# Fitting a nanobody to the loops of CPXM1

A surface made of loops poses a mixed chemical problem. Charged side chains, aromatic rings and exposed backbone lie close together, and a binder must cover the greasy parts while giving new partners to the polar groups it takes out of water. Here that surface belongs to human probable carboxypeptidase X1 (CPXM1), and the binder is a 120-residue nanobody. All structures and binding effects below are computed, and none has been tested at the bench.

Target sequence: TGCPPLGLESLRVSDSRLEASSSQSFGLGPHRGRLNIQSGLEDGDLYDGAWCAEEQDADPWFQVDAGHPTRFSGVITQGRNSVWRYDWVTSYKVQFSNDSRTWWGSRNHSSGMDAVFPANSDPETPVLNLLPEPQVARFIRLLPQTWLQGGAPCLRAEILAC

Starting nanobody: EVQLLESGGGEVQPGGSLRLSCAASGFTFSSYAISWYRQAPGKQREWVSTIYSGGKTNYAESVKGRFTISRDNAKNTLYLQMSSLRAEDTAVYYCARHVSTGSTYAFDYWGQGTLVTVKP

Co-folded model of the target and the binder:
Amino acid sequence: TGCPPLGLESLRVSDSRLEASSSQSFGLGPHRGRLNIQSGLEDGDLYDGAWCAEEQDADPWFQVDAGHPTRFSGVITQGRNSVWRYDWVTSYKVQFSNDSRTWWGSRNHSSGMDAVFPANSDPETPVLNLLPEPQVARFIRLLPQTWLQGGAPCLRAEILAC
Amino acid sequence: EVQLLESGGGEVQPGGSLRLSCAASGFTFSSYAISWYRQAPGKQREWVSTIYSGGKTNYAESVKGRFTISRDNAKNTLYLQMSSLRAEDTAVYYCARHVSTGSTYAFDYWGQGTLVTVKP
């Protein structure tokens, strides 16, 4: 059995607990990086269908503050929900922190290196990655490593925690 | 209920400066990202800048280096410090709160706007 969602999709995790390294616009900000969020209905609206980092951001990250020590067990990602523009992250790393200052990574124990998780290949299909080992921390970051060629790092996410 | 009230607009010479304010009431201001938008006559409303609840900021390319967004959570007030103003900055400036939803519908709260005129 899997651990339940932390609450990005359900809005149990408030916008104030989501941050990012950069955003292309307000409508592509971290508050839009919630699993299954849908692009808004009007042209030029402020409710696009993902978080998207700026193209020039050399170290993009999307951060969730759980508000208290939390046992993180998995991550679900989607690409950008849009009717005429498609972007998605194709791989990412995961980091944890208790104070948002000192970070440690989810590790691949066979290699001794940070684990790299395969992510999305289309805008909508959710991809689940279980962490190699659950981690107890307050903050979790997703760090896009690769994304759609010619595009930008864009994602929607849910975090699994027990 | 939710109210956003912009002020501080006026006429200014090119290269001049203005500071816009947005007073917020009716919601927990510190918990929301708040943005500035502007609309020039005959144009669509365009995004200018956002400040997130954690204090991070983002800017449209056209205003980077010239405009600074800030917030005072104790006074429930959003600010936009504008400098090196140009004629193309002439517009009505609005502040706005946006909410995230799991639906295709989102609810915007907009202020009434404050006019900034940069003389040619």

Numbering runs sequentially along each chain and follows no antibody convention. Mutations are always in the binder, and each round builds on the parent sequence, the best design so far.

## The CDR3 loop

Round 1 introduces S100Y/F107Y in CDR3. The starting nanobody cannot be placed reliably on the target, so neither original residue has contacts to describe. The predicted outcome is no real change in binding. The variant is just as hard to place, and both mutations are dropped.

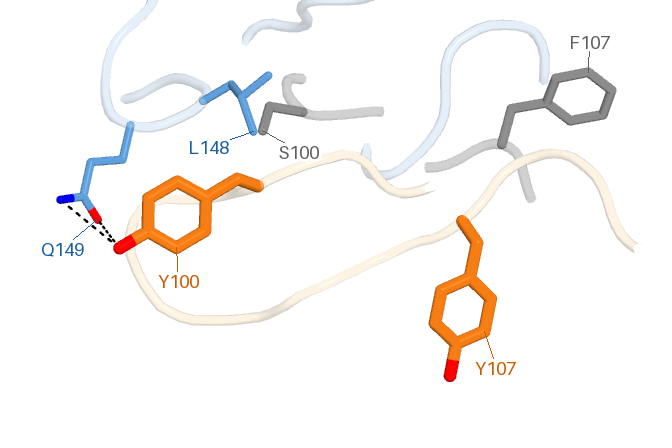
S100Y/F107Y near target Leu148 and Gln149, with old side chains in gray, new ones in orange and target residues in blue. Dashes in these pictures mark polar contacts in a single prediction; the text follows the consensus of the predictions, so the two can differ.

Round 2 tries V99G/T101K/T104W, bringing flexibility, a positive charge and a large ring to CDR3 positions with no defined partners. The sequence containing them is predicted to bind as poorly as the parent sequence. No dependable binding geometry emerges, and the set is discarded.

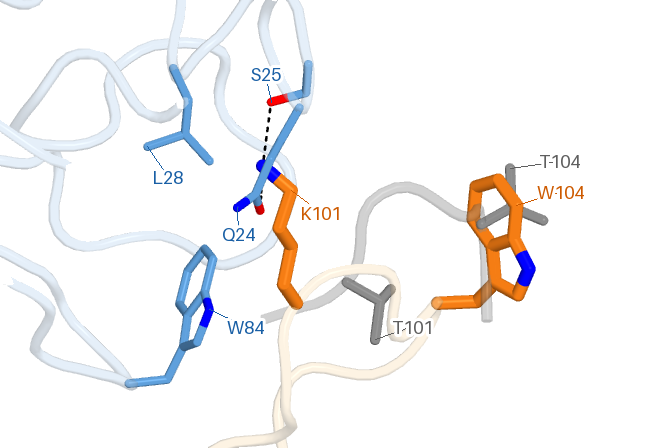
T101K/T104W with target Gln24, Ser25, Leu28 and Trp84.

Round 3 takes S100Y alone, again with no known contacts for the serine. Adding it to the binder should make binding no different. The placement remains too uncertain to interpret, and the starting design stays the parent sequence.

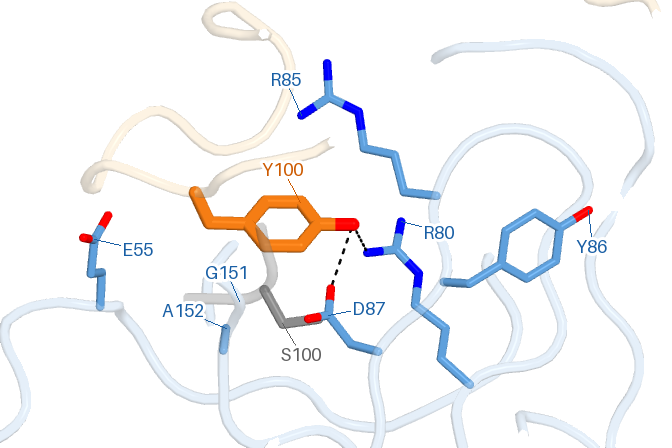
S100Y with target residues including Arg80, Arg85, Tyr86 and Asp87.

## The CDRs and the target's Val83 to Tyr86 stretch

Round 4 makes S31N/V99D/T104K, one mutation in CDR1 and two in CDR3, all at residues without assigned contacts. Against the target, this variant is predicted to perform better than the parent sequence, and all three mutations are carried forward.

The model now settles on an orientation. Binder Asn31 pairs backbone to backbone with target Tyr86, rests against Tyr86 and Leu148, and hydrogen bonds to the backbone of Gln149. Binder Lys104 forms a salt bridge with target Asp43, while binder Asp99 only grazes target Arg85. Polar contacts from two separate loops may help orient the nanobody, although no single mutation can take the credit.

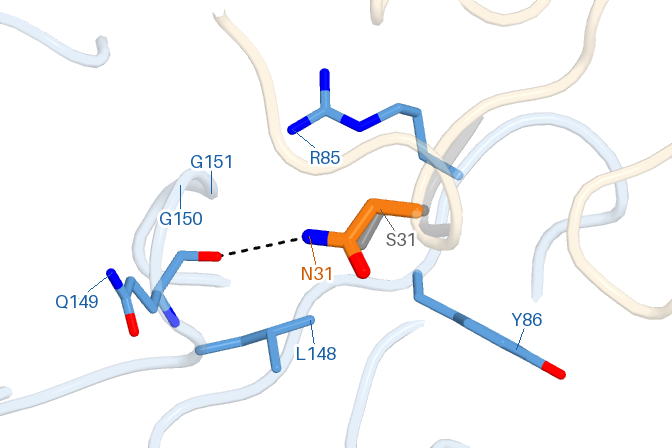
S31N with target residues including Tyr86, Leu148 and Gln149.

Round 5 tests S53T/G102S. Binder Ser53, in CDR2, hydrogen bonds to the backbone of target Val83 and lies against Arg85 and Tyr86. In CDR3, the backbone of Gly102 hydrogen bonds to target Trp84. The predicted consequence is strengthened binding, and both mutations join the parent sequence.

Thr53 keeps the serine's contacts and adds a backbone hydrogen bond to target Tyr86, while Ser102 leans on target Trp84 in place of the glycine's bond. Elsewhere, binder Lys104 gains a backbone hydrogen bond to target Asp43, and binder Ser100 loses a hydrogen bond to target Arg80. These small additions plausibly improve the fit without crowding it, but their effects cannot be separated.

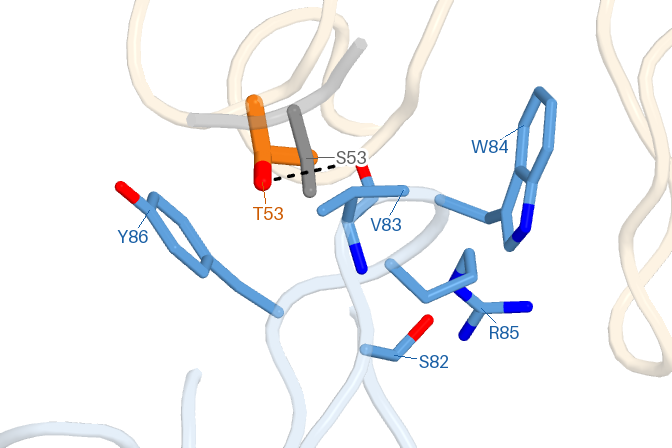
S53T beside the target stretch from Ser82 to Tyr86.

Round 6 isolates F107Y, adding a hydroxyl to a CDR3 phenylalanine that has no lasting contact with the target. The computed outcome is a probable loss of binding, so Phe107 stays.

The tyrosine finds no steady partner either. Other binder residues gain hydrogen bonds, but Asn31 parts from target Leu148, Ser102 parts from target Trp84, and Lys104 loses its bond to target Asp43. Any effect seems indirect, and the contacts do not clearly explain it.

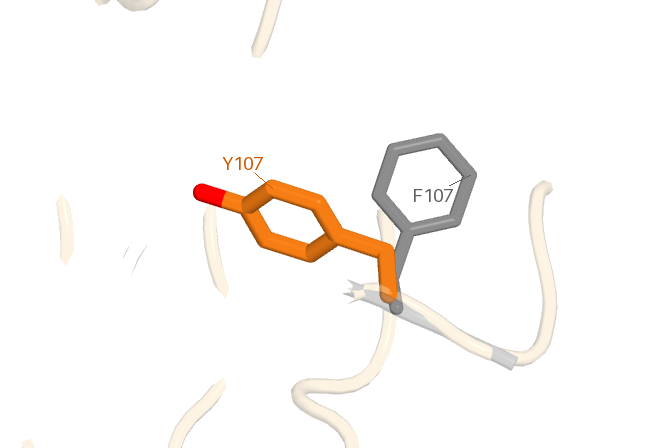
F107Y, with no target residue near enough to draw.

Round 7 brings S100Y/T101P to CDR3. Ser100 hydrogen bonds to target Gln24 and, through its backbone, to Arg80, while Thr101 just brushes target Asp48 and Arg80. The sequence containing this pair is predicted to bind more loosely and is set aside.

Tyr100 reaches target Asp43, Asp45 and Trp84, and Pro101 sits against target Tyr47, Asp48 and Trp84. However, the nanobody shifts: its Asn31 loses target Leu148 and Gln149, and its His98 loses target Trp84. A bulky ring beside a rigid proline may gain local contacts at the expense of others.

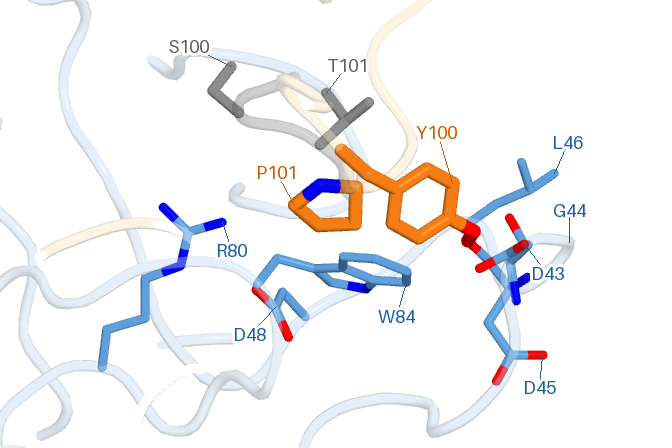
S100Y/T101P with target residues including Asp43, Asp45, Asp48 and Trp84.

Round 8 makes A33V/K104L. Ala33, in CDR1, lies against target Trp84 and pairs with it backbone to backbone. The backbone of Lys104, in CDR3, bonds to target Asp43. Adding these mutations should make binding far weaker, and neither is kept.

The model no longer places the nanobody reliably. A branched valine might crowd the close approach to target Trp84, though replacing the lysine could also contribute.

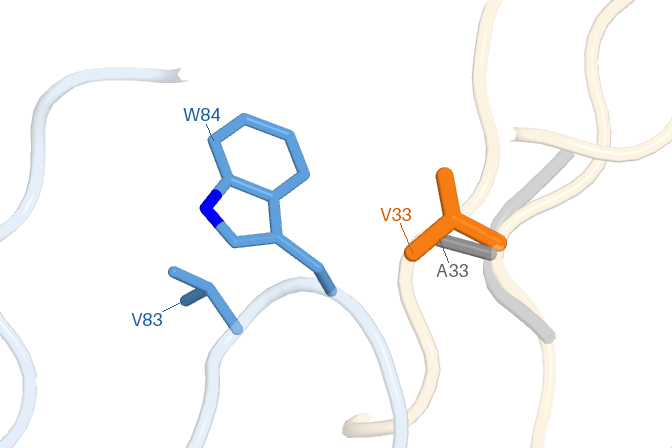
A33V beside target Val83 and Trp84.

## The target's acidic loop and its neighbors

Round 9 tests S102R at the CDR3 serine that rests on target Trp84. Against the target, the variant is predicted to perform slightly better than the parent sequence, and it takes over that role.

Arg102 stretches along target Leu28, Leu46, Tyr47, Asp48 and Trp84, and hydrogen bonds to the backbone of Glu42, Asp43 and Asp45. Arginine probably suits this spot because its long stem offers packing surface and its positive tip donates hydrogen bonds within an acidic loop. Binder Tyr32 and Ser100 also gain bonds to target Arg85. Contacts lost at binder Asn31, Ser100 and Lys104 may explain why the gain is small.

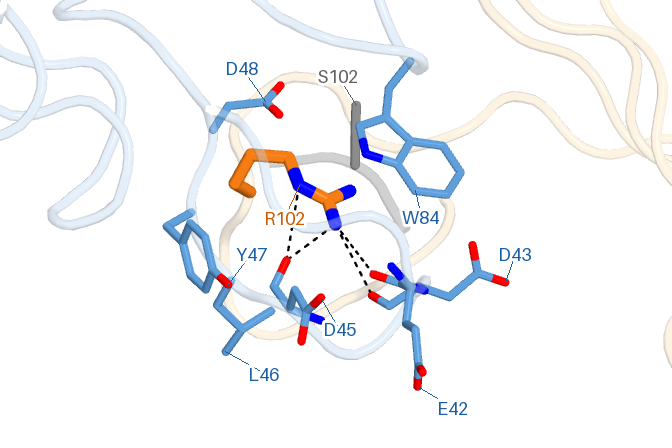
S102R with target Glu42, Asp43, Asp45, Leu46, Tyr47, Asp48 and Trp84.

Round 10 introduces T50R in CDR2, where the threonine makes no consistent target contact. The expected consequence is roughly preserved binding, and the parent sequence keeps Thr50.

Arg50 forms a salt bridge with target Asp43 and touches Trp84. The cost of stripping water from the charges and ordering a long side chain may cancel that benefit.

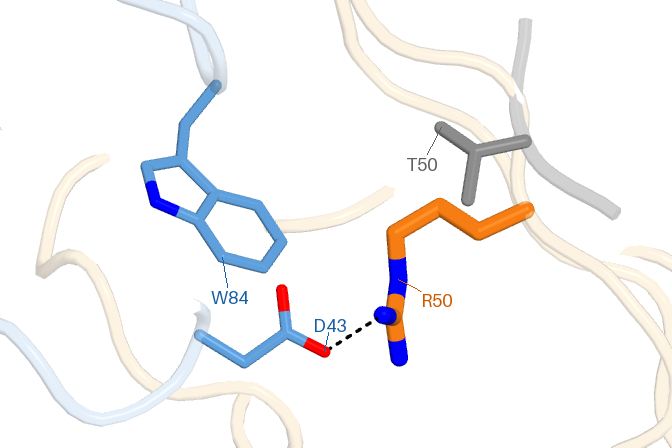
T50R with target Asp43 and Trp84.

Round 11 combines S100W/T101P/K104Y in CDR3. Ser100 now hydrogen bonds to target Arg80 and Arg85, Thr101 touches target Gln24 and bonds through its backbone to Ser25, and Lys104 only skims target Leu46. The predicted outcome is no real change in binding, so the parent sequence stands.

Trp100 covers target Gly27, Leu28, Leu46 and Asp48, Pro101 meets target Leu46 and Trp84, and Tyr104 remains peripheral. The nanobody moves, gaining CDR2 contacts but losing bonds to target Gln149 and Glu42. This looks like an even trade, and it suggests that the charge at binder position 104 is dispensable in this setting.

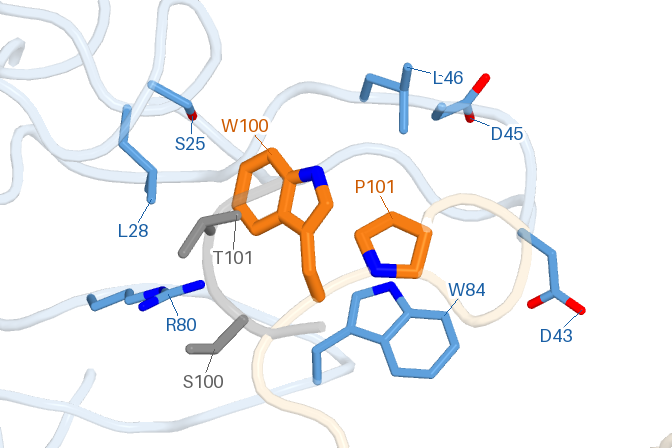
S100W/T101P with target residues including Ser25, Leu28, Leu46 and Trp84.

Round 12 applies S100Y/T101P with Arg102 now present, replacing the serine that engages target Arg80 and Arg85 and the threonine that meets Gln24 and Ser25. In the model, the sequence containing this pair probably binds more loosely, and it is not adopted.

Tyr100 contacts target Asp45, Arg80 and Trp84, and Pro101 lies against target Leu46 and Asp48. As the nanobody shifts, its Asp99 gains a salt bridge to target Arg85. Its Arg102, however, loses bonds to target Glu42 and Asp45 and approaches the positive Arg85 as well. That repulsion and the lost bonds may outweigh the gains.

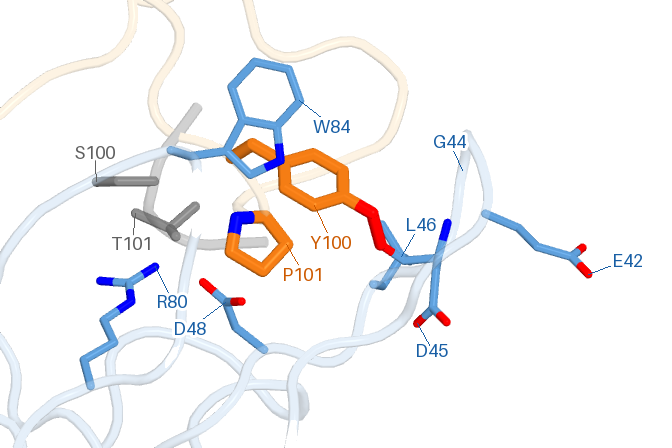
S100Y/T101P with target residues including Glu42, Asp45, Leu46 and Arg80.

## Around target Trp84 and Tyr86

Round 13 enlarges a residue in each CDR with A33L/T53W/A106Y. Ala33 pairs with target Trp84, Thr53 sits against target Arg85 and Tyr86, and Ala106 touches target Asp43. Adding all three should make binding far weaker, and they are discarded.

No credible binding geometry remains. At least one of these positions probably lacks room for the extra bulk. Round 8 also enlarges Ala33 with a similar result, which makes that position a suspect without isolating it.

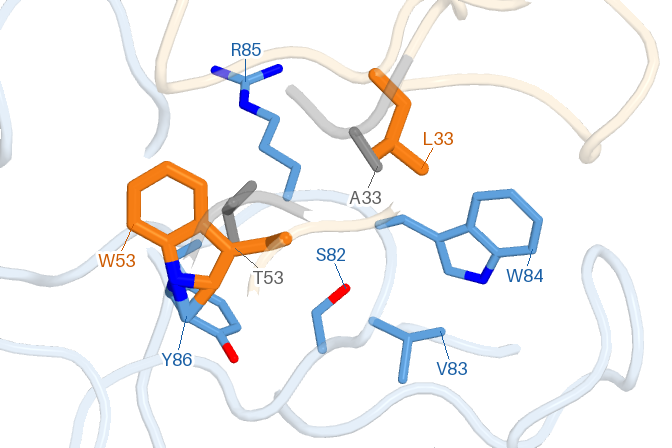
A33L/T53W beside the target stretch from Ser82 to Tyr86.

Round 14 tries N31H/S100Y/K104Y. In CDR1, Asn31 engages target Tyr86 and the Gln149 backbone. In CDR3, Ser100 bonds to target Arg80 and Arg85, and Lys104 grazes target Leu46. Against the target, this variant is predicted to perform worse than the parent sequence, which is retained.

His31 keeps the pairing with target Tyr86 and reaches Trp88 and Leu148, but gives up Gln149. Tyr100 exchanges the serine's bonds for contact with target Trp84, and Tyr104 has no stable partner. The nanobody shifts, and its Tyr32, His98 and Thr101 lose contacts too. The added packing apparently fails to repay the disrupted hydrogen bonds.

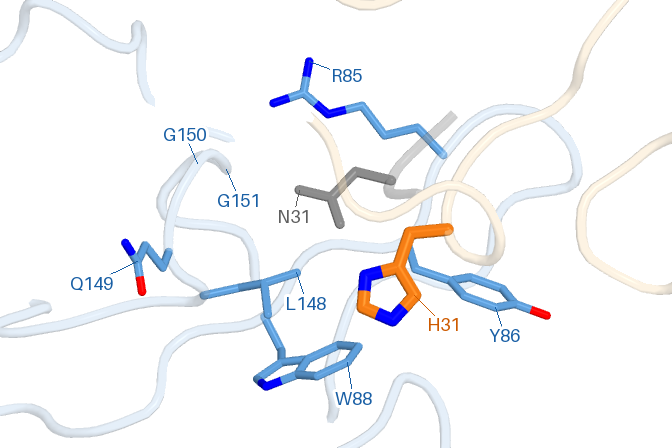
N31H with target residues including Tyr86, Trp88, Leu148 and Gln149.

## The whole interface

The best design comes from round 9 and carries S31N/S53T/V99D/G102R/T104K relative to the start. It is predicted to bind far better than the starting nanobody, with moderate confidence in the modeled interface.

Final nanobody: EVQLLESGGGEVQPGGSLRLSCAASGFTFSNYAISWYRQAPGKQREWVSTIYTGGKTNYAESVKGRFTISRDNAKNTLYLQMSSLRAEDTAVYYCARHDSTRSKYAFDYWGQGTLVTVKP

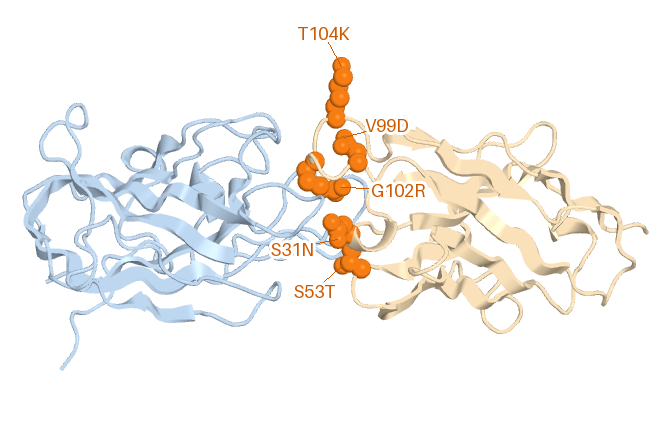
The final complex, with the target in pale blue, the binder in pale orange and side chains that differ from the start as orange spheres.

The predictions favor a binder that fits closely along target Trp84, Arg85 and Tyr86. Binder Asn31 and a small Ala33 supply the backbone pairing, a compact Thr53 sits alongside, and the rings of Tyr32, Tyr52 and His98 close around this stretch. In CDR3, small polar Ser100 and Thr101 link to target Arg80, Arg85, Gln24 and Ser25. The target's acidic loop appears to suit a long, positive hydrogen bond donor at binder position 102, with a small Ala106 beside target Asp43.

The predictions argue most strongly against combinations that enlarge binder Ala33, including one that also adds bulk at positions 53 and 106. No variant with an aromatic residue at 100 or proline at 101 improves predicted binding, tyrosine at 107 is probably best avoided, and an extra salt bridge from position 50 brings no clear benefit. On this surface, a new contact has to be weighed against whatever it displaces.